Interviewer: The target is a SnoaL-like domain-containing protein from Actinomycetospora.

Target sequence: MSSSEAVAVARRLYEGFAARDTAAIGAMLHPEVRVYQAGDLPWAGTYEGPAGVGEFLRALLGHVDPRVEIVDLFAAGDAVVQIGRSRGKALATGRPFDASEVHVLRIRDGLVARFEAFVDVAAFRRALS

Starting nanobody, numbered sequentially along the chain: EVKLVESGGGLVQPGGSLRLSCAASGSSSPLFRMGWYRQTPGKQRDLVADILSDGITRYGDSVKGRFTISRDNTKNTVYLQMNSLKPEDTAVYYCYGIELLGPAYWGQGTQVTVSS

Modelled complex:
Amino acid sequence: MSSSEAVAVARRLYEGFAARDTAAIGAMLHPEVRVYQAGDLPWAGTYEGPAGVGEFLRALLGHVDPRVEIVDLFAAGDAVVQIGRSRGKALATGRPFDASEVHVLRIRDGLVARFEAFVDVAAFRRALS
Amino acid sequence: EVKLVESGGGLVQPGGSLRLSCAASGSSSPLFRMGWYRQTPGKQRDLVADILSDGITRYGDSVKGRFTISRDNTKNTVYLQMNSLKPEDTAVYYCYGIELLGPAYWGQGTQVTVSS
């Protein structure tokens, strides 16, 4: 798979997430997909398989209503790197957040096999409190 | 409990054809995604083909134009027609199925051997 094809897969994932289109997201998942969210957040940790992605999304969207702004999206070796911002409000408090983020994705067989998220944890925690 | 049962593997000459089938039991509705991966010893599994419940298909680069995937949602069954088989298609073919954002299931595998 070319690096331009891998970036296109990643872009489709972000489009699916923006639309909250669970079928589109599900269609892009490798059966052995793994999600990792870094930081001390209610949706942190490691999630295995498509069921794990479902758990991750439920935990995330159960606490915050984020919009992802992609600043840059590029191939780096066998990874796709997203640099951007996550903006929105915490559901319980109504408080806004605007957090810098980096995602590292790995594409296998045209599907998302790994998704690792690294965010400005303090920005989220201020909104959740 | 969902179970996947593959059939149709075997030995075939180069240039020949095989048709694989995989039936899912234990689910009252069609699986969101069904398809096939293959594996040779010492290598990672490679995508062969898969198909969504709405009929959208994907193919691995090495099989495009030679293999055709289809499904019968009323039988919760996926089929793989393999034409113009080559020795490099020799592998164990694993059926898999996935519920939407839910569990993934794997079959036991069926051997396909392409040899003169």

All structures and binding outcomes here are computed predictions, and none is measured in an experiment.

How does the first mutant, I56S, fare?

Designer: Binder I56, in CDR2, has no lasting contact with the target. Predicted binding is improved, so this mutant becomes the template, the design that later changes build on. Serine makes no lasting contact either, so the contacts don't explain the gain.

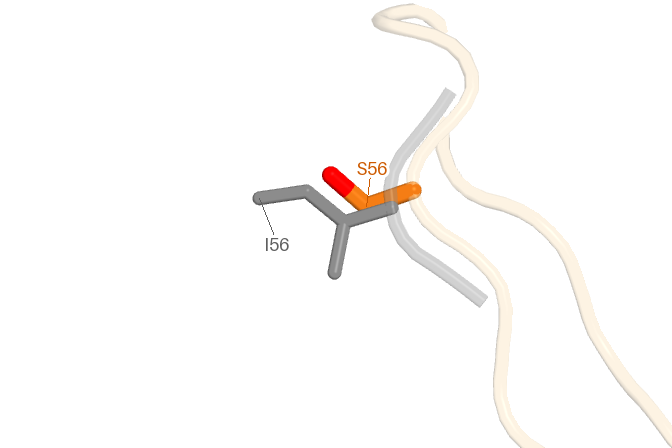
I56S, with the old side chain gray and the new one orange; target residues, blue in close-ups, are too distant to be drawn here. In every panel, a dashed line is a polar contact in that particular model; only those that persist from model to model count as bonds in the text.

Interviewer: What about L101I, in CDR3?

Designer: Binder L101 rests against the target's helical residues T22, V53 and G54. The change is computed to be strongly unfavorable, and leucine stays. The mutant has no reliably predicted placement on the target. Isoleucine is just as large but branches nearer the backbone, which suggests that shape matters here.

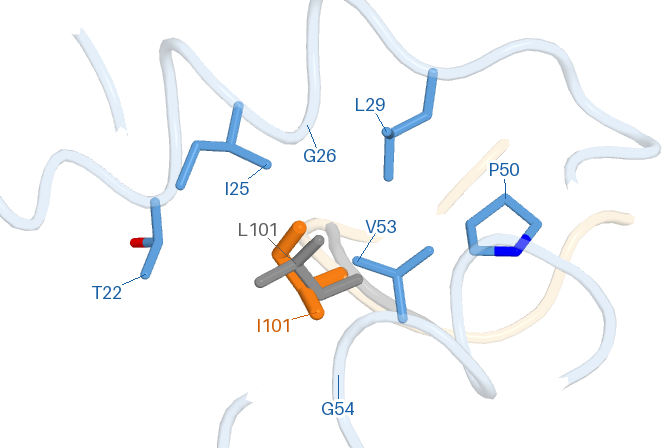
L101I, with target residues including T22, V53 and G54.

Interviewer: And L101T?

Designer: This replaces the same leucine against target T22, V53 and G54, and predicted affinity is far lower. The template keeps L101. Again no dependable complex emerges. Threonine is shorter and more polar, and probably cannot fill that largely nonpolar patch.

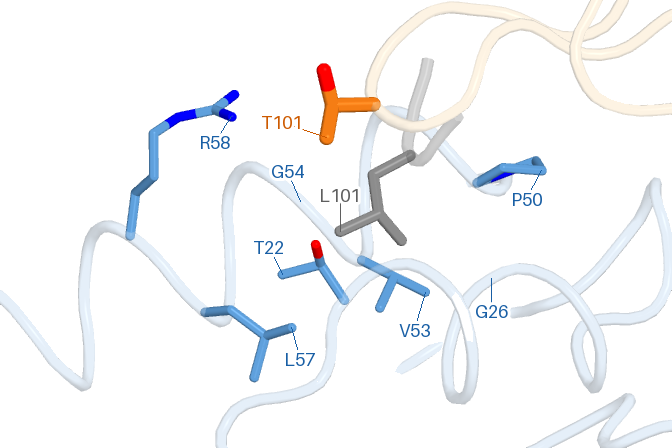
L101T, with target residues including T22, V53, G54 and L57.

Interviewer: What does F32L do in CDR1?

Designer: Binder F32 lies across A23, G26 and A27 on a target helix. The mutant underperforms in silico and is dropped. Leucine reaches only G26, although binder A104 gains contact with target P31. Such small target residues offer a flat surface, which a broad ring probably covers better.

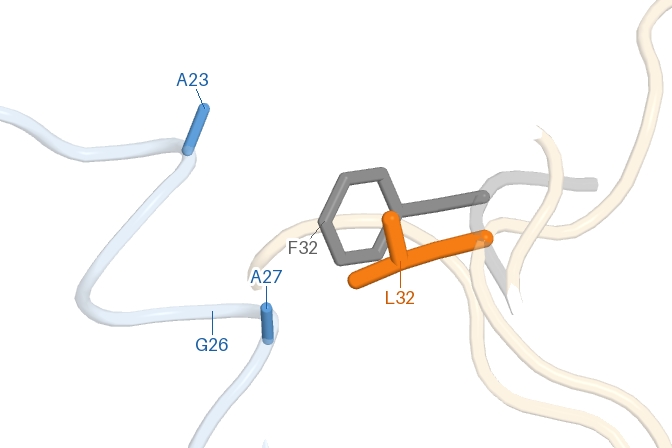
F32L beside target A23, G26 and A27.

Interviewer: How does L100I compare?

Designer: Binder L100, in CDR3, touches target A23. Predicted binding is essentially unchanged, so the template stands. Isoleucine contacts target T22 instead. Binder R33 trades its hydrogen bond to the backbone of target A27 for bonds to the G26 and L29 backbone. Binder Y37 gains packing against target H30, while binder R58 loses its bond to target D109. These shifts may cancel out.

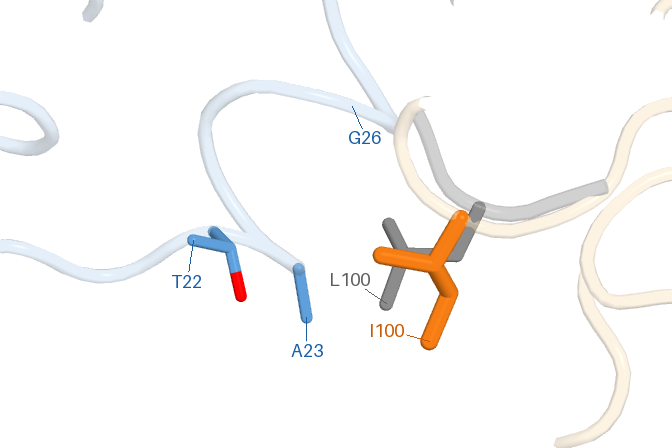
L100I beside target T22, A23 and G26.

Interviewer: What happens with the charge reversal E99K?

Designer: Binder E99, also in CDR3, has no persistent target contact. The change is favored by the calculation and joins I56S in the template. Lysine has no persistent contact either, but hydrogen bonds to the target backbone rearrange: binder R33 moves from A27 to G26 and L29, and binder R58 from D109 to A27. The benefit may be indirect, through charge or loop shape. The same R33 shift accompanies L100I, so it is unlikely to be the whole explanation.

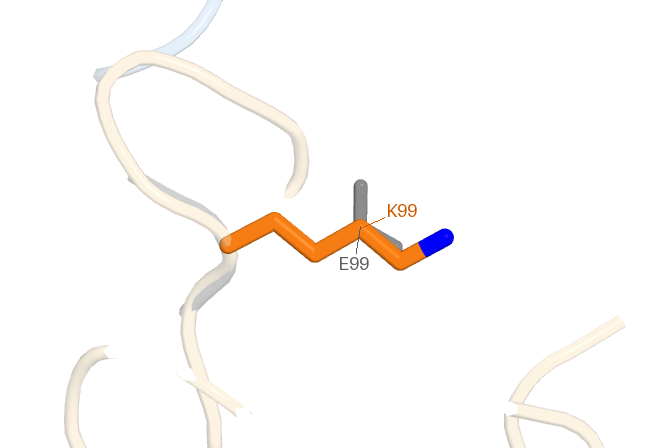
E99K, with no target residue near enough to draw.

Interviewer: And P103A, further along that loop?

Designer: Binder P103 only grazes target A51. Predicted binding is reduced, and proline stays. Alanine grazes A51 too, but binder L52 and R58 lose their contacts with target A27, while binder R33 engages it. Proline's rigidity may help hold CDR3 in a suitable shape.

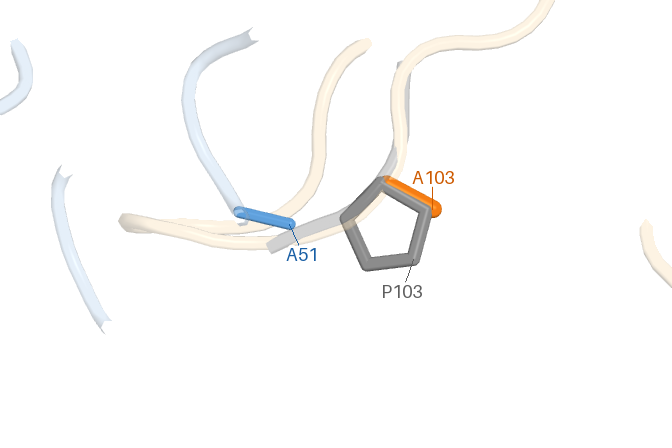
P103A beside target A51.

Interviewer: What comes of L101R?

Designer: It puts a charge where leucine meets target T22, V53 and G54. The calculation strongly disfavors it, and the template stands. There is no trustworthy arrangement to read contacts from, but a long, charged side chain plausibly mismatches a site suited to leucine's shape and nonpolar surface.

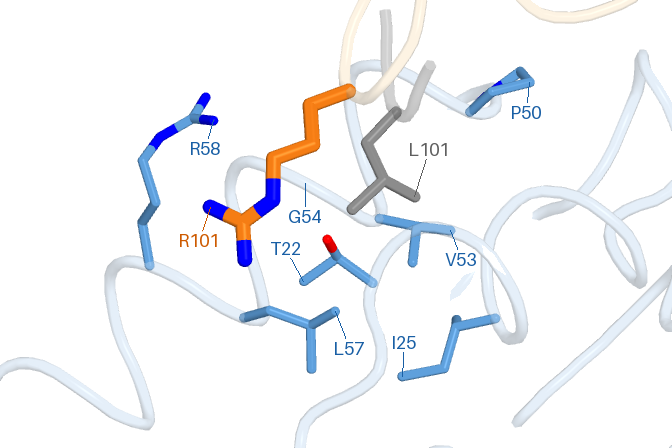
L101R, with target residues including T22, V53, G54 and L57.

Interviewer: What about Y96L?

Designer: Binder Y96, at the base of CDR3, leans on P31 in a target loop. Predicted affinity is higher, and Y96L enters the template. Leucine keeps the P31 contact, and the backbone of binder framework residue L47 gains a hydrogen bond to target D109. Binder R33 loses its bond to target G26, and binder L52 its contact with target A27. The smaller side chain may let the framework settle more comfortably against the target.

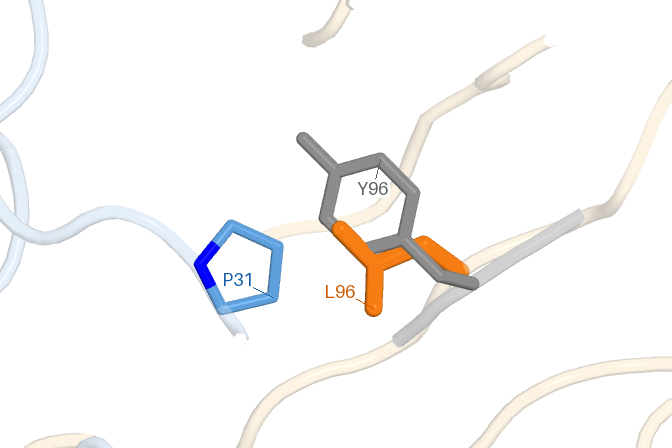
Y96L beside target P31.

Interviewer: And nearby, I98F?

Designer: Binder I98, in CDR3, contacts target P31 and P50. This mutant underperforms by a wide margin in silico, so isoleucine stays. Phenylalanine touches both prolines, and the contacts of binder R33 with target G26 and binder L52 with target A27 return. The contacts therefore don't explain the drop, though the ring may be too bulky.

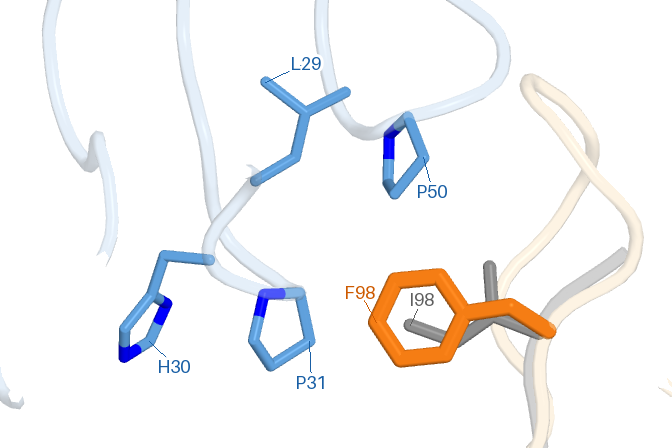
I98F among target L29, H30, P31 and P50.

Interviewer: How does R58L fare in CDR2?

Designer: In the template, binder R58 hydrogen-bonds to the backbone of target A27. Predicted binding is about the same, and the change is not carried forward. Leucine gives up that bond and lies against target L111, while binder R33 regains its bond to target G26. These gains may offset the loss.

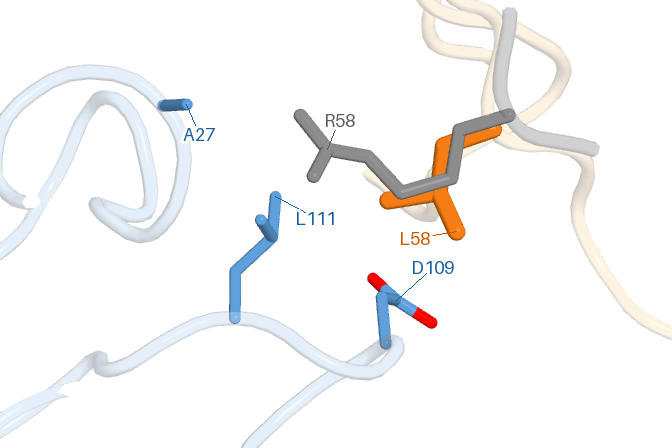
R58L with target A27, D109 and L111.

Interviewer: What does R33Q do?

Designer: Binder R33, in CDR1, donates a hydrogen bond to the backbone of target L29. Predicted binding is sharply reduced, and arginine stays. The mutant cannot be placed on the target with confidence. Glutamine can also donate hydrogen bonds, so arginine's reach or charge is probably what matters.

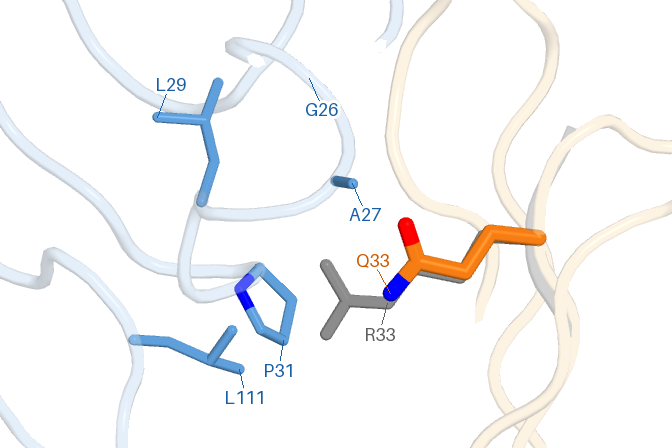
R33Q laid onto the template's pose, with target G26, A27, L29, P31 and L111.

Interviewer: And G102S?

Designer: Binder G102, in CDR3, forms a backbone-to-backbone hydrogen bond with target A51. The change is computed to be unfavorable and is left out. Serine keeps that bond, and binder L100 and P103 make firmer contact with target T22 and A51, respectively. Nothing there accounts for the loss, but the loop may need a backbone geometry that comes more easily to glycine.

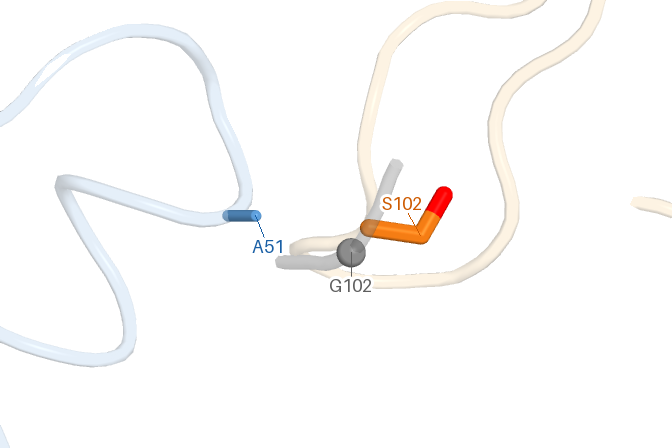
G102S beside target A51.

Interviewer: What happens with L100H?

Designer: In the current template, binder L100 only brushes target T22, A23 and G26. Predicted affinity is about level, so leucine remains. Histidine contacts T22 and A23 and hydrogen-bonds to the T22 backbone, while binder L52 regains target A27. The cost of taking a polar ring partly out of water may balance the added contacts.

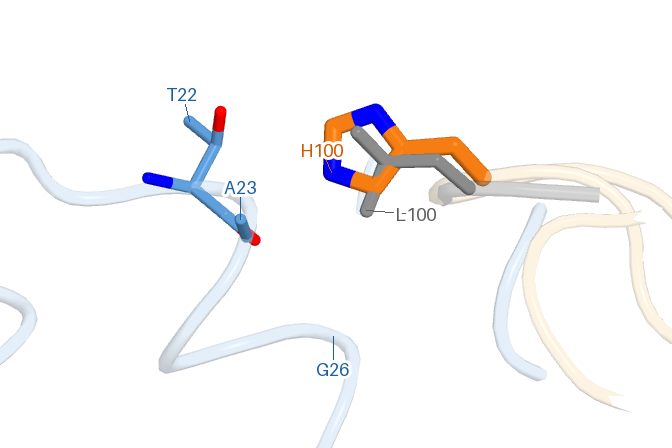
L100H beside target T22, A23 and G26.

Interviewer: How about F32M?

Designer: The ring of binder F32 still covers target A23, G26 and A27. Methionine is heavily disfavored by the calculation and is not kept. It touches only A23. As with leucine, a nonpolar chain seems unable to replace the flat aromatic face.

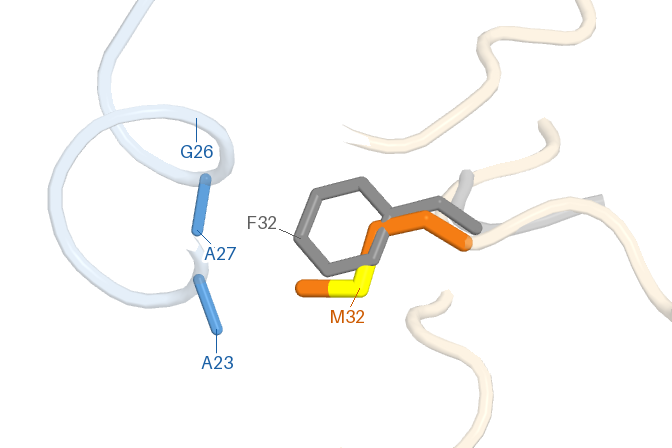
F32M beside target A23, G26 and A27.

Interviewer: And R33V?

Designer: This removes the binder arginine that bonds to the backbone of target L29. Predicted affinity is far lower, and the template stands. No convincing complex is predicted. Valine's short, uncharged side chain cannot hydrogen-bond, which fits the inference that this position needs a long, positively charged donor.

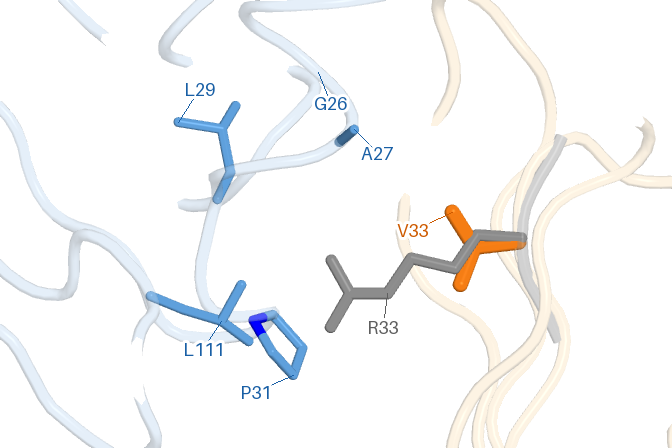
R33V laid onto the template's pose, with target G26, A27, L29, P31 and L111.

Interviewer: Which design comes out best overall?

Designer: The template carrying I56S, Y96L and E99K. It far outperforms the starting nanobody in silico, and its interface is predicted with confidence.

Final sequence: EVKLVESGGGLVQPGGSLRLSCAASGSSSPLFRMGWYRQTPGKQRDLVADILSDGSTRYGDSVKGRFTISRDNTKNTVYLQMNSLKPEDTAVYYCLGIKLLGPAYWGQGTQVTVSS

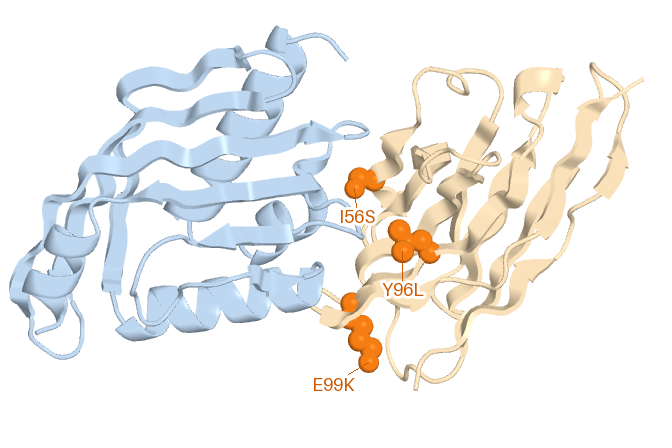
The whole final complex, with the target pale blue, the binder pale orange and the side chains changed by I56S, Y96L and E99K as orange spheres.

Interviewer: So what does this target want from a binder?

Designer: The predictions favor well-fitted nonpolar side chains together with hydrogen bonds to the target's backbone. In CDR1, that means the flat ring of F32 over target A23, G26 and A27, and the long, charged R33 reaching target L29. In CDR3, it means L101 against target T22, V53 and G54, followed by G102, which bonds to target A51, and P103, which may steady the loop.

Around target P31, they favor medium-sized aliphatic side chains, binder L96 and I98, over the aromatic alternatives. The modelled framework also takes part: Y37 and W106 touch target P31, Q44 bonds to target R108, and the L47 backbone bonds to target D109, though no mutant tests those positions.

Binder positions 58 and 100 tolerate the changes tried without a predicted gain. Serine at 56 and lysine at 99 are favored despite having no lasting target contact. The predictions argue against losing the ring at 32, shortening and neutralizing 33, putting a bulky ring at 98, placing a beta-branched or charged residue at 101, or replacing the glycine and proline that follow it.